# Recognition of a Penicillinase Repressor by a Helical Minibinder

The target was a penicillinase repressor from Actinomycetota, or possibly one domain of it. The binding site lay on its C-terminal helices, where nonpolar side chains are interspersed with charged ones.

Target sequence: MAGRPKKTHSGLAPLESAVMDVVWARAAPLSVRQVLDDLNSRRPEPFAYTTVMTVMNRLVAKGVLHRSGAARRYQYEATASDAAAIATREVIQTHGDAAIAHFVSEAKADPDLLRRLRALLDEETR

Starting binder, 82 residues in four helices: SNMTFAEAAAKVMKLVKDGSEEDIEELKRIIRKNKKSEEGRALLRKLKKLLDEREAAGYQDEKIAKEIFLILVAIYTYAMNN

In silico complex, binder last:
Amino acid sequence: MAGRPKKTHSGLAPLESAVMDVVWARAAPLSVRQVLDDLNSRRPEPFAYTTVMTVMNRLVAKGVLHRSGAARRYQYEATASDAAAIATREVIQTHGDAAIAHFVSEAKADPDLLRRLRALLDEETR
Amino acid sequence: SNMTFAEAAAKVMKLVKDGSEEDIEELKRIIRKNKKSEEGRALLRKLKKLLDEREAAGYQDEKIAKEIFLILVAIYTYAMNN
Repeated sequence: MAGRPKKTHSGLAPLESAVMDVVWARAAPLSVRQVLDDLNSRRPEPFAYTTVMTVMNRLVAKGVLHRSGAARRYQYEATASDAAAIATREVIQTHGDAAIAHFVSEAKADPDLLRRLRALLDEETR
Repeated sequence: SNMTFAEAAAKVMKLVKDGSEEDIEELKRIIRKNKKSEEGRALLRKLKKLLDEREAAGYQDEKIAKEIFLILVAIYTYAMNN
């Protein structure tokens, strides 16, 4: 029974997380083949090339990877330095306008809010 | 432990909406954690600058308000991940 949780990054599916771990570890642009070979190096049932390619292109569509080059010779690199930065971008893309609008509304409803925040910040950072 | 953007944003919104004593004490702890590194201190300086700009603009500039929200979320996220 596969009862142990695997590490996945917030905002990413399990294979997406595994791909990003490979990309962050290399710190250099990678092809789909290079990512595939790394992922499959310790697996009894290898991922198919097209499965990994599809995931990597989904990460490009999400803005998590940047793709350059020409078809079948694309190289991919991370647009963010870690999983927290990706999670930040995904929430903004999914809920950001609404969250920002709500924050603006609350700040307007309580005009002293930001002044109190500033005062607290000044006290804690003396 | 790792705090997601969504979790940090929820904490910021709770602080803004409720502003309870517990919310304020949590913010103080968050600020103290950020003070411990240059990266965290840079975030706090950016927040101070944005708050000054917001006050000067008369609290009507949505762009500055958006930036304040995002920097607050970053401050919470940094403290909880470090």

All complexes described here were modeled, and all binding outcomes were predicted, not measured. Each candidate was compared with the parent sequence, meaning the best design up to that point.

## 1. L70→G

When L70→G was introduced, the models showed steady binding. L70, in the binder's fourth helix, had rested against target I92, whereas glycine, with no side chain, made no lasting contact. That nonpolar contact apparently contributed little. The parent sequence was retained.

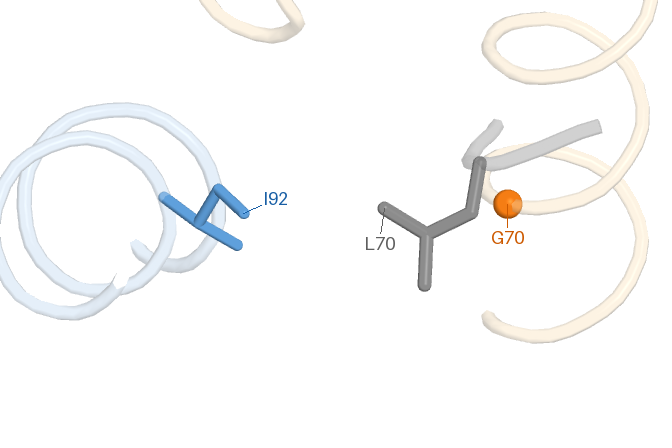
L70→G beside target I92, with the old side chain in gray, the new one in orange and target residues in blue. These views use one predicted model apiece and draw its polar contacts as dashes; the text goes by what most predictions agree on, which may be fewer bonds.

## 2. V12→L

The binder was changed by V12→L, with no net effect on predicted binding. In the first helix, valine had touched target F103, but the longer leucine did not, and binder V16 also lost touch with that ring. Binder K17 gained a salt bridge to target E106, which may have offset the losses. The substitution was not kept.

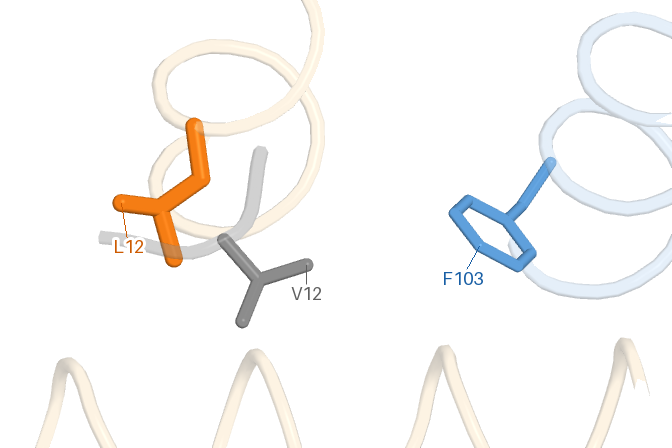
V12→L beside target F103.

## 3. D18→M

With D18→M, the modeled association seemed to improve. The aspartate, in the loop after the first helix, had made no stable contact. Methionine reached target R116, L117 and L120, and its flexible, nonpolar chain probably suited the leucines and the hydrocarbon stem of the arginine.

Other contacts were rearranged: the K17 salt bridge to target E106 formed, and binder I31 met target L120 as binder I24 left it. This candidate became the parent sequence.

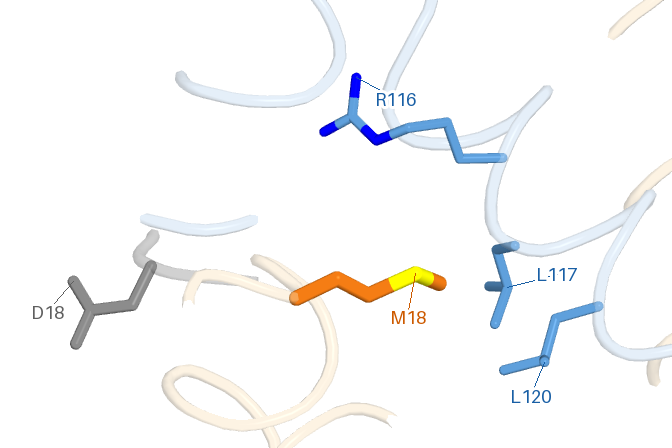
D18→M with target R116, L117 and L120, the old binder overlaid on the new pose.

## 4. F69→L

F69→L was likely a wash for predicted binding. In the fourth helix, phenylalanine had covered target A99, I100 and F103. Leucine gave up A99 but held the others, while binder V16 and L51 gained contact with target L117. An aliphatic side chain thus appeared to serve as well as an aromatic one. The parent sequence stood.

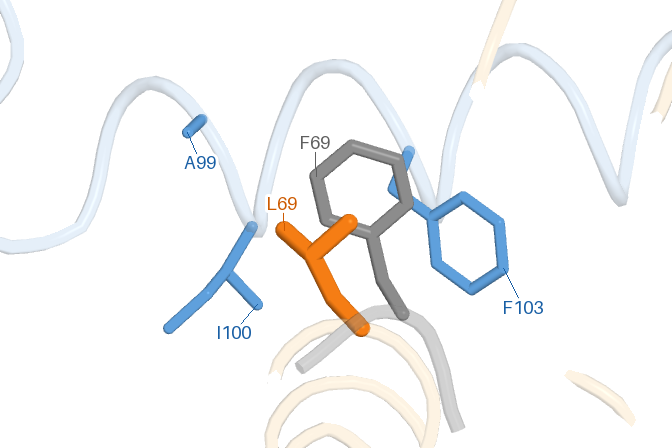
F69→L with target A99, I100 and F103, the old binder overlaid on the new pose.

## 5. F5→W/E7→D/M13→R

Introducing F5→W/E7→D/M13→R left predicted binding about level. All three positions lay in the first helix. Tryptophan kept the phenylalanine's contact with target I100 but not with G96, and the shorter aspartate no longer reached target I92. Arginine stayed against target H102, lost the methionine's contact with F103 and formed a salt bridge with E106.

The new charge pair may have balanced the lost packing, although the separate effects could not be resolved. None of the substitutions was kept.

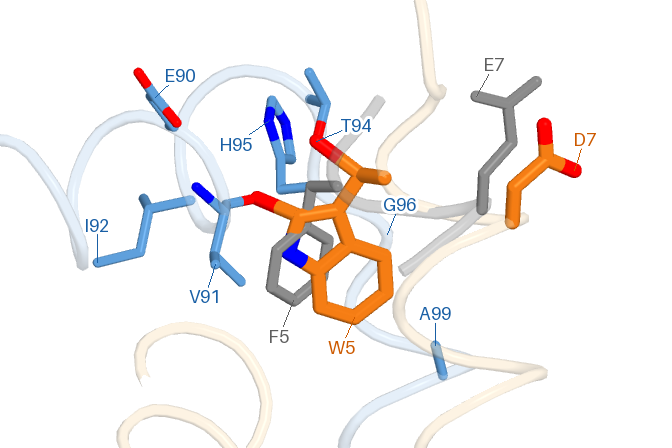
F5→W and E7→D near target I92, H95, G96 and A99, the old binder overlaid on the new pose.

## 6. R54→F

The substitution R54→F was made, and what followed was an enhancement of predicted binding. In the third helix, arginine had leaned on target L114. Phenylalanine kept this contact and added A107, and an uncharged ring was plausibly the better cover for that nonpolar patch. Binder Y59 also settled against target P111 and R115. The candidate became the parent sequence.

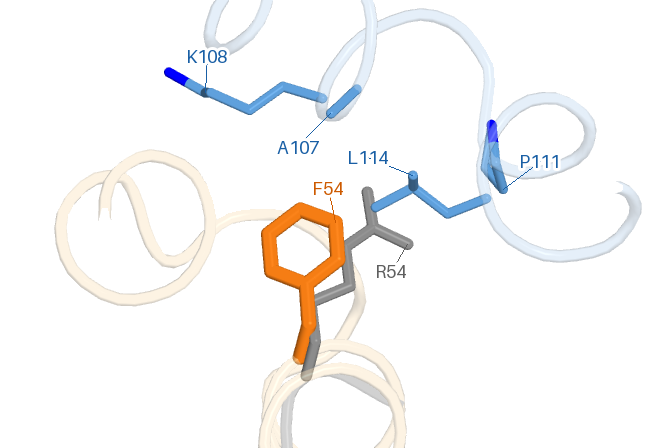
R54→F with target A107, K108, P111 and L114.

## 7. K35→M

With K35→M, the association seemed to hold in the models. The lysine, in the second helix, had lain against target E124 and T125 and donated a hydrogen bond to the backbone of E124. Methionine retained only the T125 contact. The bond was perhaps worth little because water competes well for such groups near the end of a chain. The parent sequence was retained.

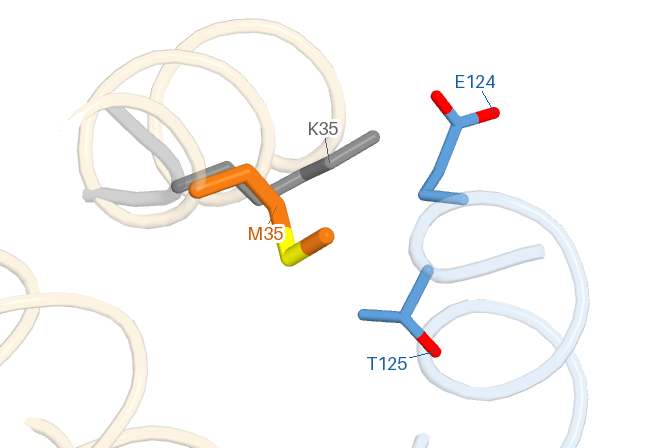
K35→M beside target E124 and T125.

## 8. M13→E/Y59→G/F69→L

M13→E/Y59→G/F69→L was likely an improvement in predicted binding. Glutamate kept the methionine's contact with target F103 and formed a hydrogen bond to H102, despite lying near the like charge of E106. In the loop after the third helix, Y59 had touched target P111 and R115 and hydrogen-bonded to the latter, whereas glycine only grazed A107 and K108. Leucine at binder position 69 again held target I100 and F103 without A99.

Binder E55 now met target R115, and binder V16 and L51 reached target L117. Glycine may have let the loop settle differently, but no single substitution could be credited, and F69→L alone had been neutral in an earlier parent. All three were carried forward.

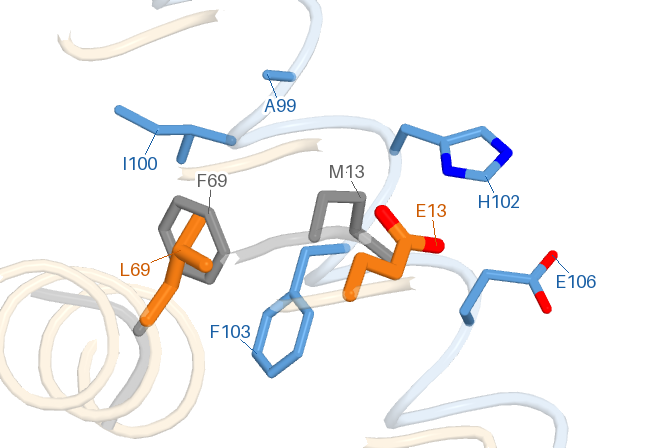
M13→E and F69→L with target A99, I100, H102, F103 and E106.

## 9. L51→N/I68→V

When L51→N/I68→V was introduced, the models showed looser binding. L51, in the third helix, had nestled among target L114, L117 and R118. Asparagine kept R118 and hydrogen-bonded to the backbone of L114, but lost the packing against the leucines. In the fourth helix, valine preserved the isoleucine's contacts with target F103 and L114.

Placing a polar amide on a nonpolar surface was the likelier cause, though neither substitution was tested alone. A new salt bridge from binder K48 to target D122 did not make up the difference, and the candidate was set aside.

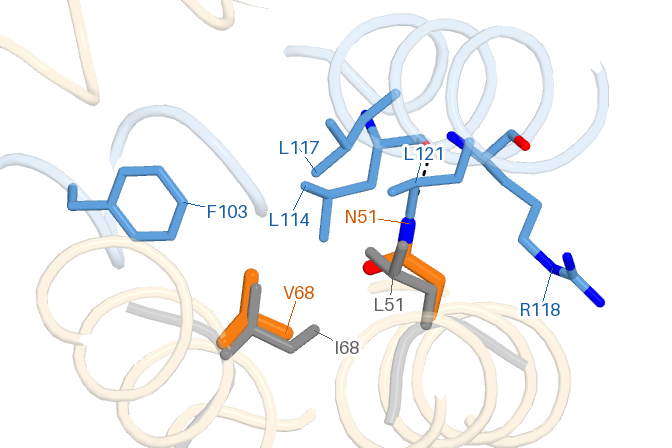
L51→N and I68→V with target F103, L114, L117, R118 and L121.

## 10. E38→K

The binder was changed by E38→K, and no net effect on binding was predicted. Neither residue at this third-helix position made sustained contact with the target, which probably explained why the charge could be reversed. The parent sequence stood.

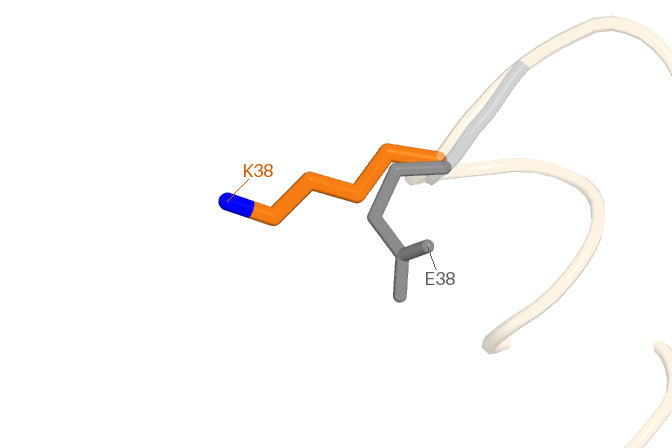
E38→K, with the old binder overlaid on the new pose and no target residue near enough to draw.

## 11. E13→V/K35→M

With E13→V/K35→M, the computed association seemed to hold. Valine remained against target F103, shedding both the hydrogen bond to H102 and the unfavorable proximity to E106, changes that may have canceled. Methionine again touched only target T125, and binder E55 lost contact with target R115.

Since K35→M had also been neutral alone, glutamate did not appear essential at binder position 13. Neither substitution was kept.

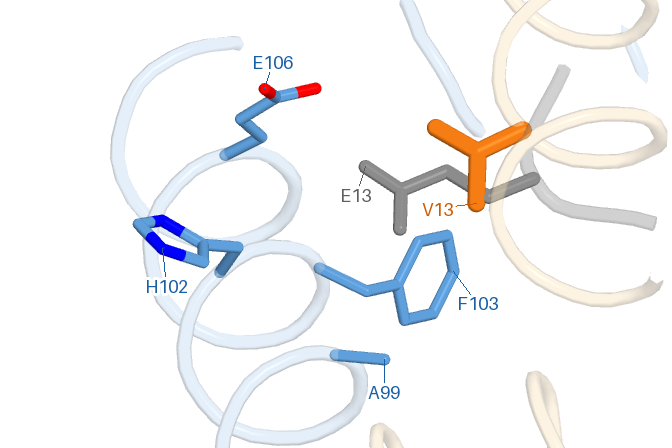
E13→V with target A99, H102, F103 and E106.

## 12. K11→E

K11→E was likely a wash, according to the models. This first-helix position had no persistent target contact with either charge. The contact between binder E55 and target R115 lapsed again without evident cost, suggesting that it was dispensable. The parent sequence was retained.

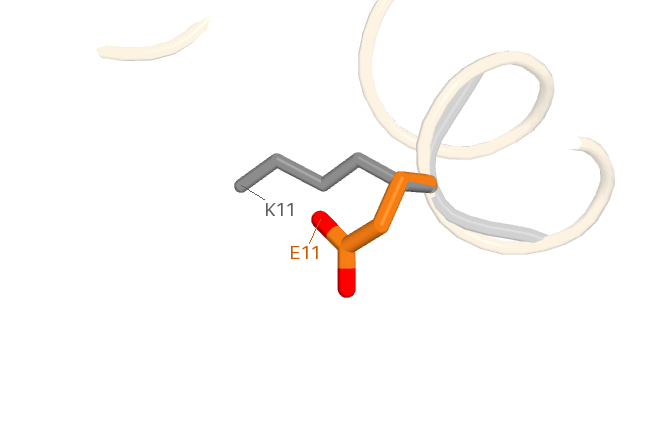
K11→E, with the old binder overlaid on the new pose and no target residue within drawing range.

## 13. K66→E

On introducing K66→E, the prediction was steady binding. Both side chains lay against target I100 from the fourth helix, presumably through their methylene groups, so the terminal charge mattered little. Elsewhere, binder E13 no longer sat close to target E106, and binder E55 parted from target R115. The parent sequence was unchanged.

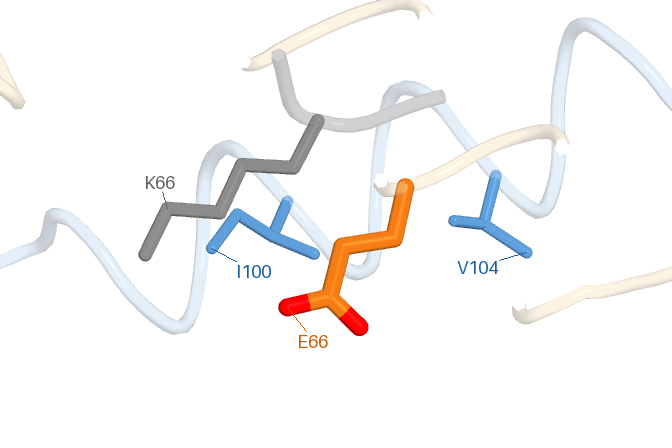
K66→E beside target I100 and V104.

## 14. L44→V

The binder was changed by L44→V, and severe impairment of binding was predicted. L44, in the third helix, had only brushed target L121 and T125, yet the variant could not be placed reliably on the target.

Such light contact did not explain the loss. Valine is shorter, β-branched and less suited to a helix, so it may have disturbed the binder's own packing and the placement of nearby L47, K48 and L51. The candidate was set aside.

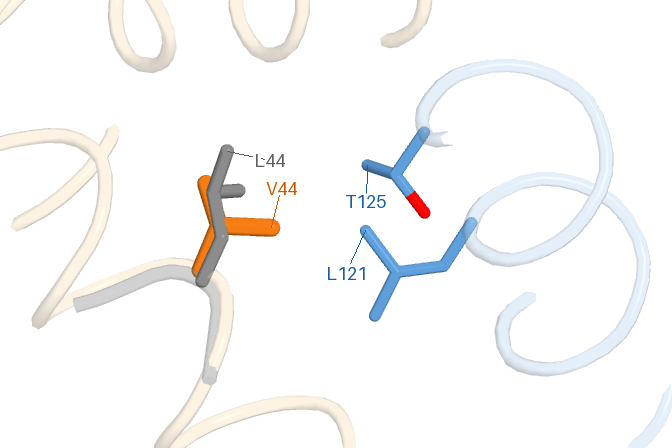
L44→V near target L121 and T125, the variant overlaid on the earlier design's pose.

## 15. A8→K/K66→E

With A8→K/K66→E, the predicted association seemed to improve. Position 8, in the binder's first helix, had no stable target contact as either alanine or lysine, and E66 lay against target I100 as K66 had.

Because K66→E alone had been neutral in the same parent, the gain pointed to A8→K, by itself or together with E66. The contacts offered no explanation for it. Both substitutions entered the parent sequence.

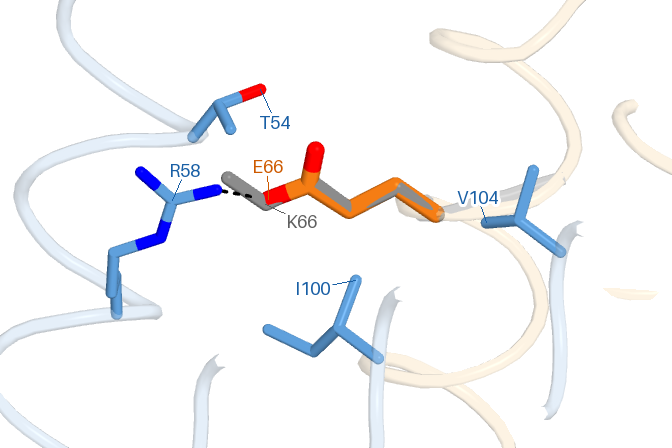
K66→E with target T54, R58, I100 and V104, the old binder overlaid on the new pose.

## 16. K17→R/I31→G

K17→R/I31→G was likely a major setback for predicted binding. At the end of the first helix, K17 had formed a salt bridge with target E106 and touched L113. Arginine lay against H102 and E106 without that bridge. In the second helix, I31 had fitted against target L120, L121 and E124, whereas glycine scarcely reached L120.

The binder shifted on the target, and its M18 lost contact with target R116 and L117. Glycine probably left a void and weakened the helix, but the arginine's share of the loss was unknown. Neither substitution was kept.

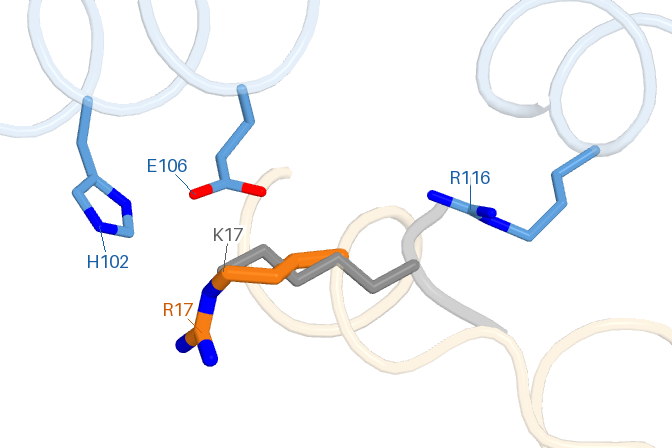
K17→R with target H102, E106 and R116, the old binder overlaid on the new pose.

## The resulting design

Candidate 15 was the best overall, carrying A8→K/M13→E/D18→M/R54→F/Y59→G/K66→E/F69→L. Its interface was modeled with confidence, and it was predicted to bind far better than the starting design.

Final sequence: SNMTFAEKAAKVEKLVKMGSEEDIEELKRIIRKNKKSEEGRALLRKLKKLLDEFEAAGGQDEKIAEEILLILVAIYTYAMNN

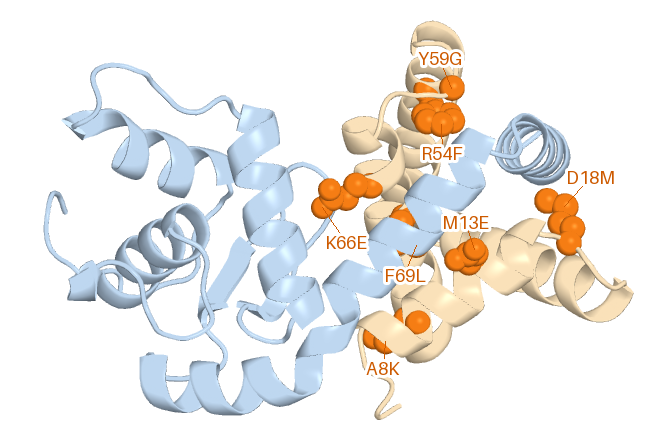
The whole final complex, with the target in pale blue, the binder in pale orange and side chains that differ from the start as orange spheres.

## What the target wants from a binder

The predictions favored nonpolar coverage of target F103, A107, L114, L117, L120 and L121. The clearest gains came from a flexible methionine at binder position 18 and an aromatic ring at position 54. Aliphatic side chains at binder positions 31 and 51 also appeared important, although each was replaced only alongside another substitution. Binder positions 68, 69 and 72 supplied nonpolar cover for target F103, with either leucine or phenylalanine serving at 69.

Around this core, the final model paired binder K17, R32, D52 and E62 with target E106, E124, R118 and K108, respectively, though these salt bridges were not tested individually. Binder positions 11, 13, 35, 38 and 66 tolerated changes of charge, and lysine at position 8 was favored in the presence of E66.

The predictions argued against stripping the side chain from binder position 31 or making position 51 polar, even in return for a hydrogen bond. They also favored keeping leucine at binder position 44, where a seemingly conservative change to valine was very costly despite little direct contact with the target.